Target, an isochorismatase from Actinomycetes (possibly a single domain of it): MLDRTTILADTARILEVEPDELDPTVNLVDQGLDSVRLMALVEQWRSAGADIDFVSLASEPDLEQWCALLGGQ

Starting binder, a nanobody of 125 residues: QVQLVESGGGLVQAGGSLRLACIASGRTFSIDSMAWFRQAPGKEREFVAAINWRSGSTYYGESVKGRFTISRDNAKNTVYLQMNRLKPEDTAVYFCAAIDLVTDPGGRGKFPAFWGQGTQVTVSS

Modelled complex:
Amino acid sequence: MLDRTTILADTARILEVEPDELDPTVNLVDQGLDSVRLMALVEQWRSAGADIDFVSLASEPDLEQWCALLGGQ
Amino acid sequence: QVQLVESGGGLVQAGGSLRLACIASGRTFSIDSMAWFRQAPGKEREFVAAINWRSGSTYYGESVKGRFTISRDNAKNTVYLQMNRLKPEDTAVYFCAAIDLVTDPGGRGKFPAFWGQGTQVTVSS
């Protein structure tokens, strides 16, 4: 299970920004996410035990949506 | 609509090499990345490698890092997977995927995926 802090930190890391530079109200494509980086996040989170797939996260690439899907807070 | 055709699979002895190709056709102008996945009998589909179509940036699954190389030829709409030092555990059906970038009417980006039919790779010991 992933919490919000981990989701934000991992997303910031893959986008090469600090966590406070992410805008959780803005679609991640507008903040530099591409599908290779999304696949890397999915693989990292699946290896940590998350029951998710690429299609689930890719359909709404937003931090608020991802926190809801991953059990975020 | 994107159509994907994989080729290059076959039977090879452990330690050998194979090169897979995947040709994309149809509406290819929105491709964001191409990827390879694999599935062994009775197992879940496993990520292998991906390449950003425009930048060439790559990402590899941990089990293949250092042994497999993904590359692309944008003029031919083709992605390749060079597989070296093959092991029996690399035995699987290998699937090509094309990942589009699509923007909905609200301006939000999405990454729909399109899949090929797969090509069998068998590595004998």

Residues are numbered sequentially along each chain, not by an antibody scheme. The target site combines hydrophobic side chains (Val29, Leu33, Leu38, Met39, Phe54), polar Asn27 and Ser35, and acidic groups (Asp30, Asp34, Glu43, Glu60, Asp62). The nanobody meets it with all three CDR loops and part of its framework. Every structure and binding effect here comes from computation rather than experiment.

## Trial 1: Lys110

Is the K110S variant expected to bind less well than the running best, here the starting design?

Result: No, comparable binding is predicted. Binder Lys110, in CDR3, only grazes the target from Ala58 to Pro61, while serine rests against Ser59. The long, charged side chain seems to add little. The change is not kept.

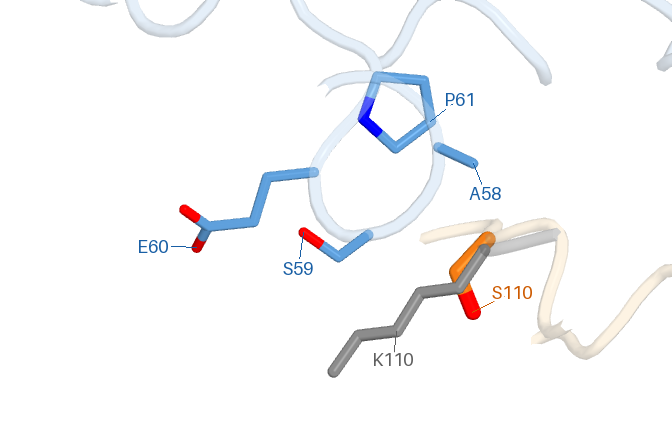
K110S beside target Ala58, Ser59, Glu60 and Pro61, with the old side chain gray, the new one orange and target residues blue. The close-ups each come from a single predicted structure, whose polar contacts are dashed; the description keeps to bonds found in a majority of the models.

## Trial 2: Gly107 and Phe111

Does G107D+F111L leave predicted binding better or worse than that of the running best?

Result: Far worse, by prediction. In CDR3, Phe111 nestles among target Val29, Leu33, Asp34, Ser35 and Leu38, with a backbone hydrogen bond to Ala58, while Gly107 brushes Asp30. The variant cannot be placed reliably on the target. Losing the ring or putting an acid near Asp30 could each be responsible. Both changes are dropped.

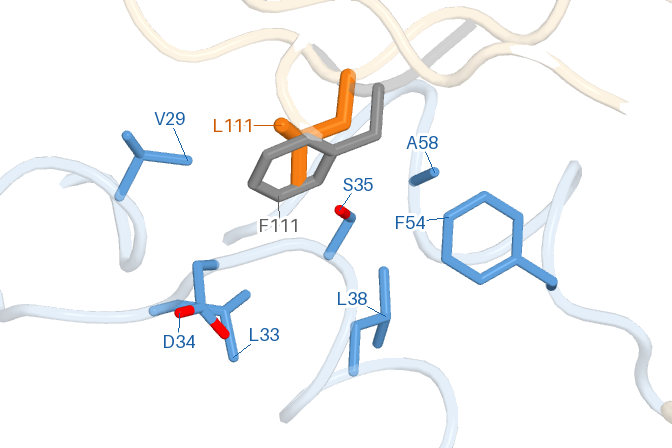
F111L with target Val29, Leu33, Leu38, Phe54 and Ala58.

## Trial 3: Ile51 and Gly106

Hypothetically, would I51R+G106D make this binder's modelled binding worse or better?

Result: Better, as modelled. Binder position 51, in CDR2, only skims target Val36 before and after, and position 106, in CDR3, makes no lasting contact either way. The contacts do not explain the gain, and neither change can be credited alone. Both enter the running best.

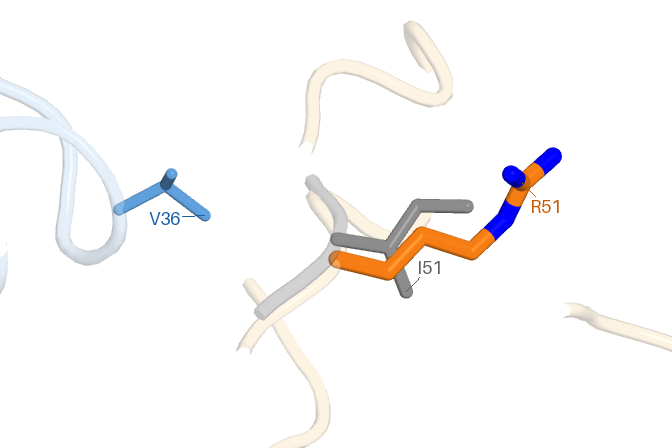
I51R near target Val36.

## Trial 4: Tyr59 and Phe111

Does Y59L+F111V weaken the modelled interaction?

Result: Yes, it is predicted to weaken greatly. At CDR2 position 59, leucine keeps target Ala40 but trades Glu43 for Met39. Val111 reaches only Leu38 and Ala58, losing the rest of the phenylalanine's pocket and its backbone hydrogen bond. Binder Leu101 gains contact with target Asp34, but Asn52 loses its hydrogen bond there. The underfilled pocket is the likelier cause. Neither change is kept.

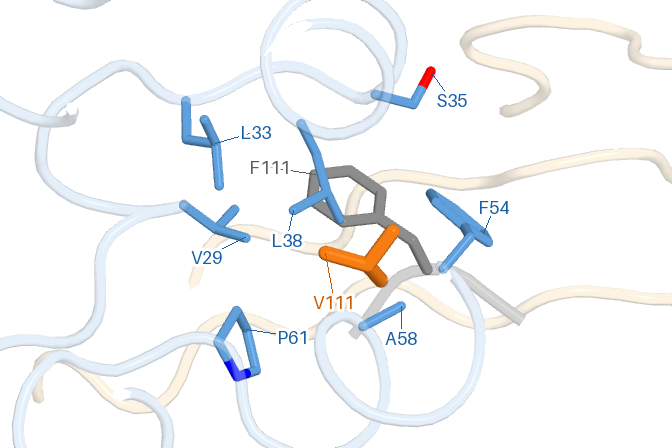
F111V with target Val29, Leu33, Leu38, Phe54 and Ala58.

## Trial 5: Arg108 and Gly109

Does R108Y+G109K affect how the binder binds?

Result: It seems to: predicted binding improves. In the running best, CDR3's Arg108 forms a salt bridge with target Asp62. Tyrosine hydrogen-bonds to that residue instead and also lies against Asn27, Glu60 and Pro61. Lys109 retains glycine's backbone hydrogen bond to Asn27, adding contact with Val29 and a salt bridge to Asp30. A broad ring and a flexible cation plausibly suit this acidic rim. Both carry forward.

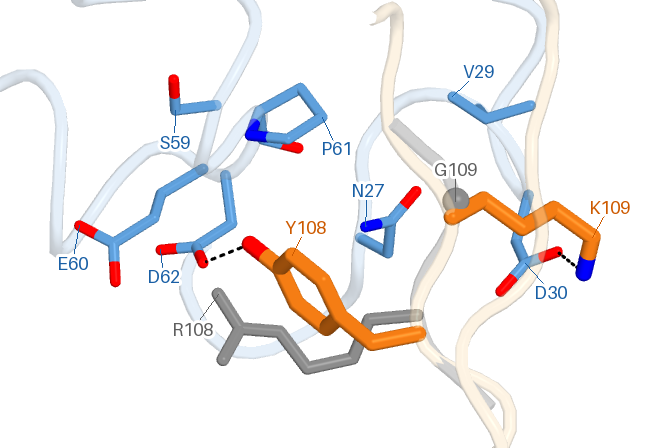
R108Y+G109K with target Asn27, Val29, Asp30, Glu60, Pro61 and Asp62.

## Trial 6: Lys110

With Tyr108 and Lys109 now in place, is the K110S variant expected to bind less well than the running best?

Result: No, similar binding is expected. Serine again settles against target Ser59, replacing lysine's glancing contacts with Ala58, Ser59 and Pro61. The position looks tolerant even with new neighbours. Lys110 stays.

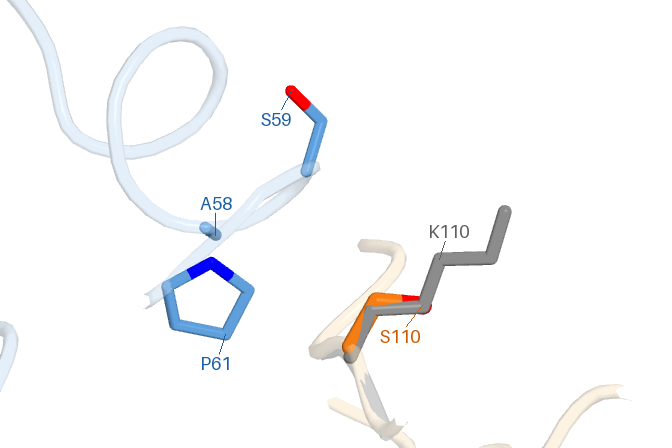
K110S beside target Ala58, Ser59 and Pro61.

## Trial 7: Tyr59 and Tyr108

Is computed binding better or worse with Y59F+Y108L?

Result: Worse, in the prediction. Binder Phe59 keeps tyrosine's contacts with target Ala40 and Glu43 and adds Met39. Leu108, however, holds none of the contacts Tyr108 made, including the hydrogen bond to Asp62. That points to position 108, though the pair does not isolate it. The running best is unchanged.

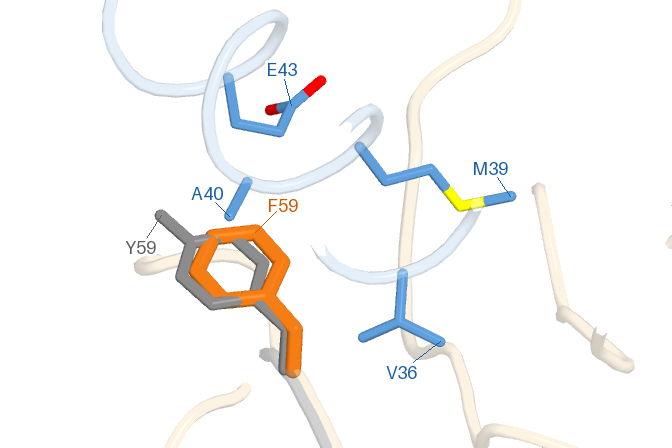
Y59F with target Val36, Met39, Ala40 and Glu43.

## Trial 8: Lys109 and Phe111

Hypothetically, would K109P+F111H make predicted binding worse or better?

Result: Much worse, as computed. Proline, which has neither a charge nor a backbone NH, loses Lys109's links to target Asn27, Val29 and Asp30 and touches Pro61 instead. The more polar His111 finds no stable place in the hydrophobic pocket. CDR3 appears to shift: binder Tyr108 leaves Asn27, Gly107 bonds to it, and Leu101 meets Asp34 and Ser35. Both changes are discarded.

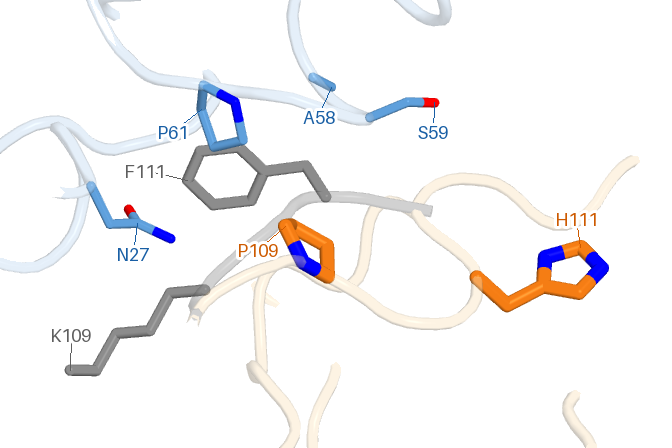
K109P+F111H, with the old binder laid onto the new pose, near target Asn27, Ala58, Ser59 and Pro61.

## Trial 9: Tyr108 and Lys109

Does Y108N+K109Q weaken the computed interaction?

Result: Yes, a weaker interaction is predicted. Binder Asn108 loses the tyrosine's hold on the target, probably for lack of reach. Gln109 still hydrogen-bonds to Asn27 and touches Val29, but being neutral it cannot form the salt bridge to Asp30. A new contact between binder Phe111 and target Pro61 apparently does not compensate. Neither change is kept.

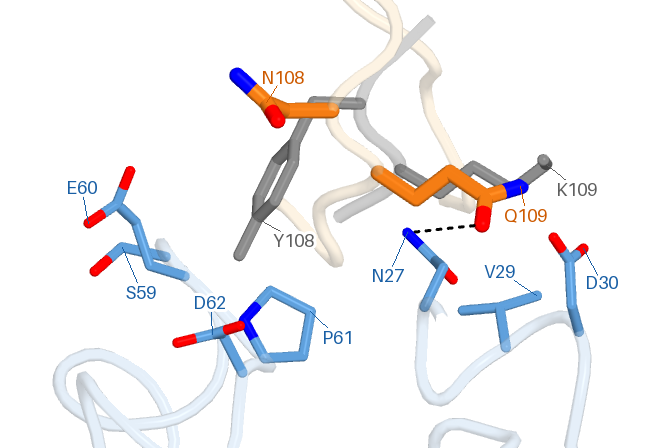
Y108N+K109Q with target Asn27, Val29, Asp30, Glu60, Pro61 and Asp62.

## Trial 10: Asp32

Does D32R affect binding?

Result: It seems to: modelled binding weakens sharply. Asp32, in CDR1, hydrogen-bonds to both the backbone and side chain of target Ser35. Arginine, long and a hydrogen-bond donor, hardly touches Ser35, and binder Asn52 also loses its bond to Asp34. A new backbone hydrogen bond from framework Arg45 to target Arg46 is not enough. The site appears to want a short acceptor here, so Asp32 stays.

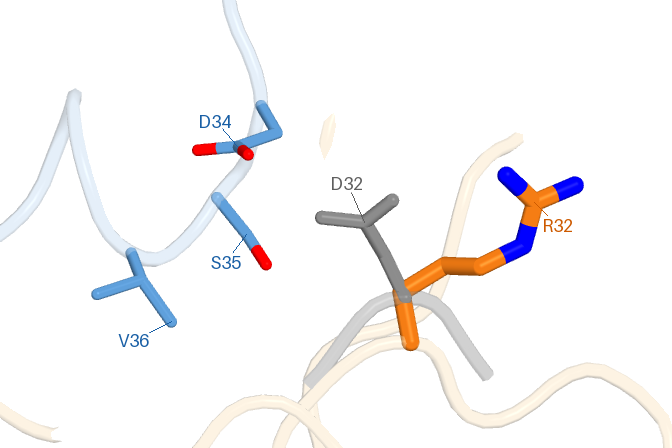
D32R beside target Asp34, Ser35 and Val36.

## Trial 11: Tyr59

Would the Y59L variant be expected to bind less well than the running best?

Result: No, comparable binding is predicted. Leucine lies against target Met39 and Ala40, where tyrosine lay against Ala40 and Glu43. Either side chain seems able to cover this helix face. That suggests F111V drove the loss in trial 4, although the background has since changed. Tyr59 is retained.

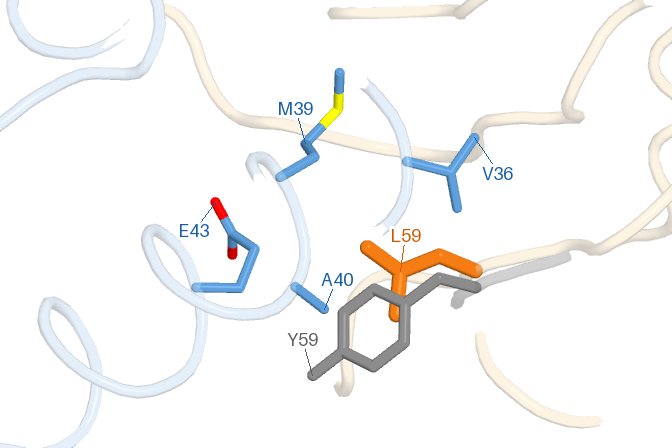
Y59L with target Val36, Met39, Ala40 and Glu43.

## Trial 12: Ala113

Does A113I leave modelled binding better or worse?

Result: Better, according to the prediction. Ala113, near the end of CDR3, has no persistent contact with the target. Isoleucine reaches target Phe54, and binder Phe111 now touches that ring as well. The larger side chain likely extends the hydrophobic cluster while leaving existing contacts intact. A113I joins the running best.

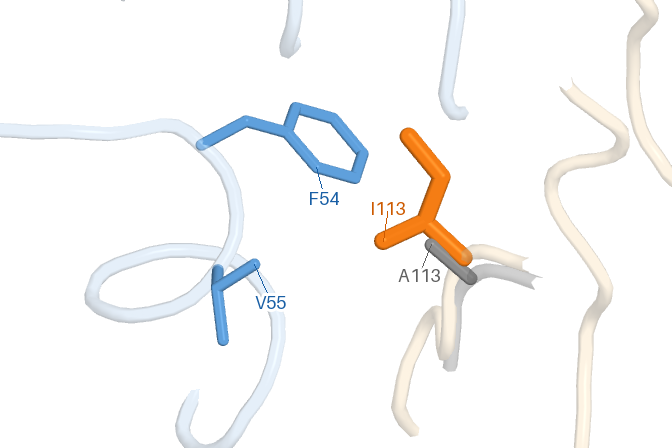
A113I beside target Phe54 and Val55.

## Trial 13: Ser57 and Lys110

Hypothetically, would S57N+K110W make this binder worse or better?

Result: Neither, as modelled. In CDR2, Ser57 skims target Asp34 and Val36, and asparagine skims only Val36. Trp110 keeps lysine's contact with Ser59 and adds Pro61, without evident benefit. Both positions seem peripheral, and the changes are not adopted.

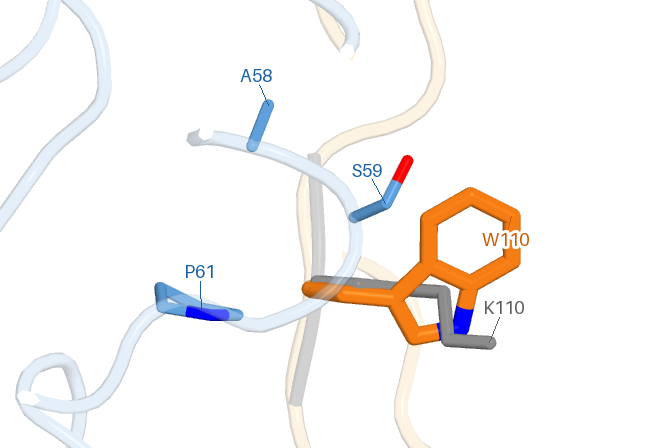
K110W beside target Ala58, Ser59 and Pro61.

## Trial 14: Ser33 and Tyr108

Is S33N+Y108I expected to weaken the interaction?

Result: Yes, severely, by prediction. Before the changes, CDR1's Ser33 hydrogen-bonds to target Ser35, and Tyr108 spans Asn27 and Glu60 to Asp62. Afterwards no dependable binding arrangement emerges. Asparagine may crowd Ser35, and isoleucine lacks both ring and hydroxyl, but their effects cannot be separated. Both are dropped.

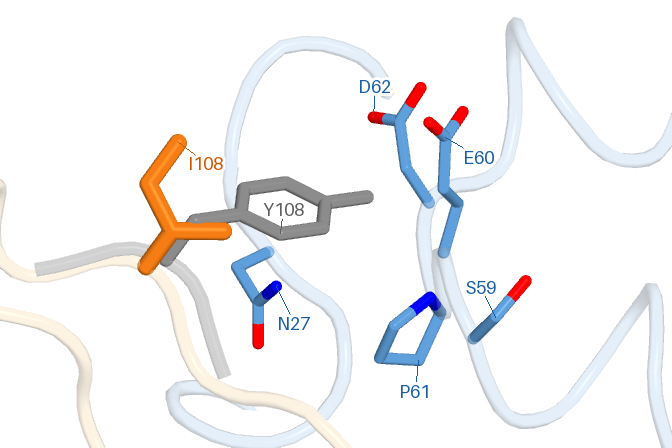
Y108I with target Asn27, Glu60, Pro61 and Asp62.

## Trial 15: Asp32 and Lys109

Does D32T+K109Q affect binding?

Result: It seems to: predicted binding falls a long way. Binder Thr32 keeps a hydrogen bond to target Ser35 but loses the one to its backbone. Gln109 keeps Asn27 and Val29 but loses the Asp30 salt bridge. Elsewhere, binder Ala35 and Ala50 replace Phe37 against target Met39, and binder Glu44 comes near the like-charged target Asp51. Either lost charge could matter, and neither change is kept.

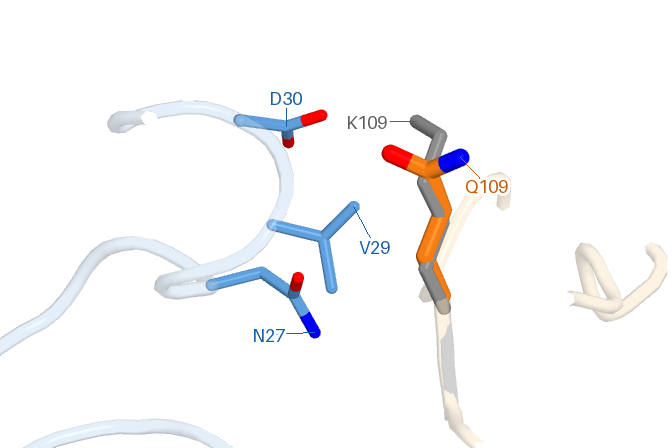
K109Q with target Asn27, Val29 and Asp30.

## Trial 16: Asn52 and Phe111

Is the N52L+F111M variant expected to bind less well than the running best?

Result: Yes, weaker binding is predicted. In CDR2, Leu52 leans on target Asp34 and Val36 but cannot make asparagine's hydrogen bond to Asp34. Met111 preserves the backbone bond to Ala58 and contacts with Val29, Leu33 and Ser35, yet loses Asp34, Leu38 and Phe54. Binder Lys110 also leaves Ser59. Methionine seems only a partial substitute for the ring, though Leu52 may share the blame. Both are set aside.

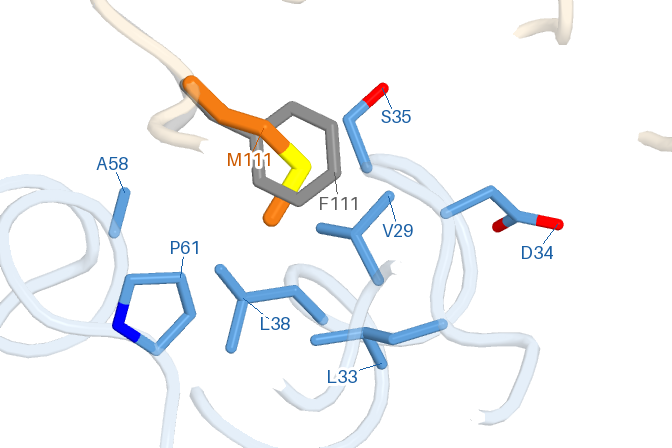
F111M with target Val29, Leu33, Ser35, Leu38 and Ala58.

## Trial 17: Tyr108

Is predicted binding better or worse with Y108N alone?

Result: Worse, as computed. Asparagine keeps neither the tyrosine's contacts with target Asn27, Glu60 and Pro61 nor its hydrogen bond to Asp62. Binder Lys109 settles against Asp30, while binder Asp32 comes close to the like-charged target Asp34. This single change shows that Tyr108 matters in the model, probably through its size and reach. It stays.

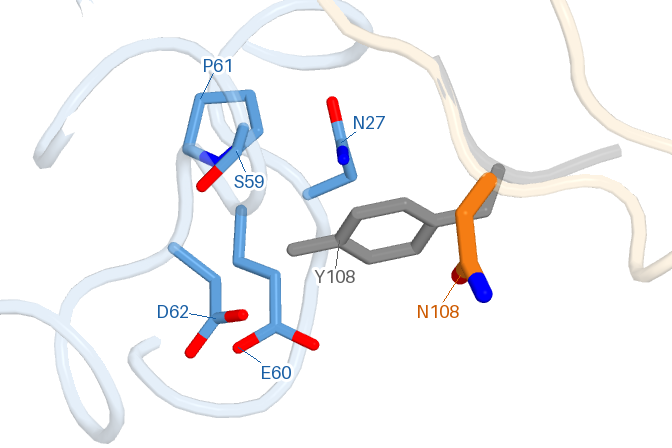
Y108N with target Asn27, Glu60, Pro61 and Asp62.

## Trial 18: Ser33 and Ser57

Hypothetically, would S33M+S57N make computed binding worse or better?

Result: Far worse, in the model. Binder Met33 touches target Ser35, Val36, Met39 and Phe54 but gives up serine's hydrogen bond. Other links disappear too: binder Phe37 to Met39, Asn52 to Asp34 and Ile99 to Ser35. Asn57 merely brushes Val36 and was tolerated alongside K110W, so the likely cause is methionine wedging into a tight spot. Neither change is kept.

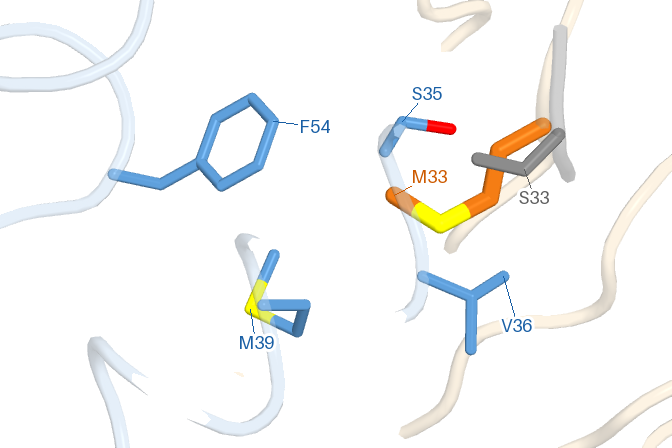
S33M with target Ser35, Val36, Met39 and Phe54.

## Trial 19: Tyr108 and Lys110

Does Y108R+K110G weaken the modelled interaction?

Result: Yes, weakening is predicted. Binder Arg108 forms a salt bridge with target Glu60 but loses the ring's broad contact and the bond to Asp62. Gly110 only grazes Ala58, Ser59 and Pro61. As with Y108N, binder Asp32 nears target Asp34 and Lys109 rests on Asp30. Since position 110 tolerated serine and tryptophan, the missing tyrosine is the likelier cause, though glycine may loosen the loop. Both are dropped.

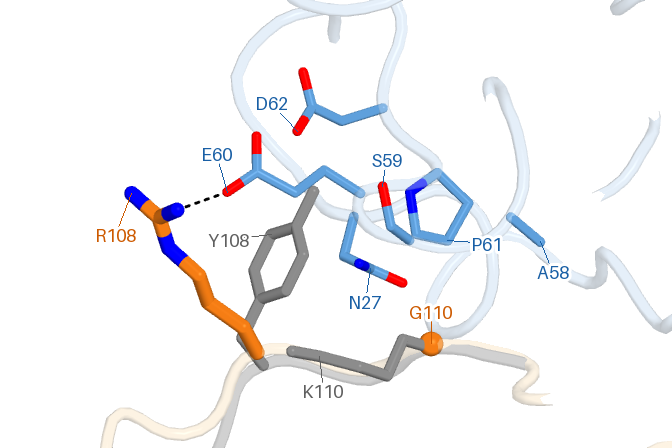
Y108R+K110G with target Asn27, Ser59, Glu60, Pro61 and Asp62.

## What the target wants

The overall best design comes from trial 12 and carries I51R+G106D+R108Y+G109K+A113I. It is predicted to bind far better than the start, with a confidently modelled interface.

Final sequence: QVQLVESGGGLVQAGGSLRLACIASGRTFSIDSMAWFRQAPGKEREFVAARNWRSGSTYYGESVKGRFTISRDNAKNTVYLQMNRLKPEDTAVYFCAAIDLVTDPDGYKKFPIFWGQGTQVTVSS

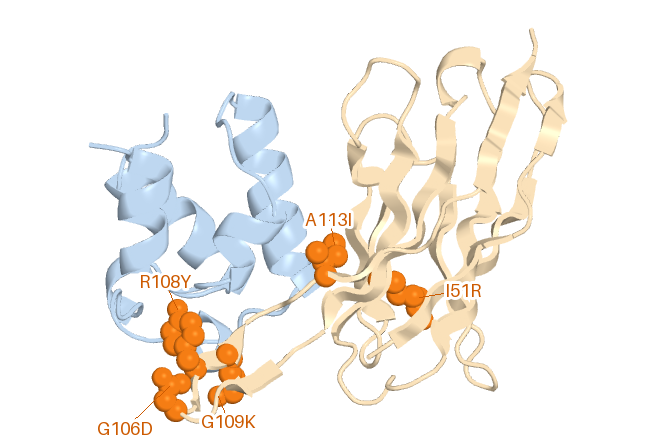
The final complex, with the target pale blue, the binder pale orange and side chains that differ from the start as orange spheres.

The predictions favor a hydrophobic CDR3 centre. Binder Phe111 fills the pocket lined by target Val29, Leu33 and Leu38, and Ile113 joins it and Ile99 against Phe54. Every variant replacing Phe111 fares worse, though each carries a second change. At the acidic rim, the predictions favor tyrosine at binder position 108, reaching target Asp62, and lysine at 109, pairing with Asp30.

Around target Asp34 and Ser35, they favor short hydrogen-bonding side chains: binder Asp32, Ser33 and Asn52. Framework Phe37 and Phe47 cover target Met39, and Glu44 pairs with Arg46, though these positions go untested. Binder positions 57, 59 and 110 look tolerant, while Arg51 and Asp106 help as a pair for reasons the contacts do not reveal.

The changes to avoid, by these predictions, are adding bulk at binder positions 32 or 33, removing the rings at 108 or 111, and giving up the charges at 32 or 109. Extra contact appears to help only when the existing hydrogen bonds around Ser35 survive.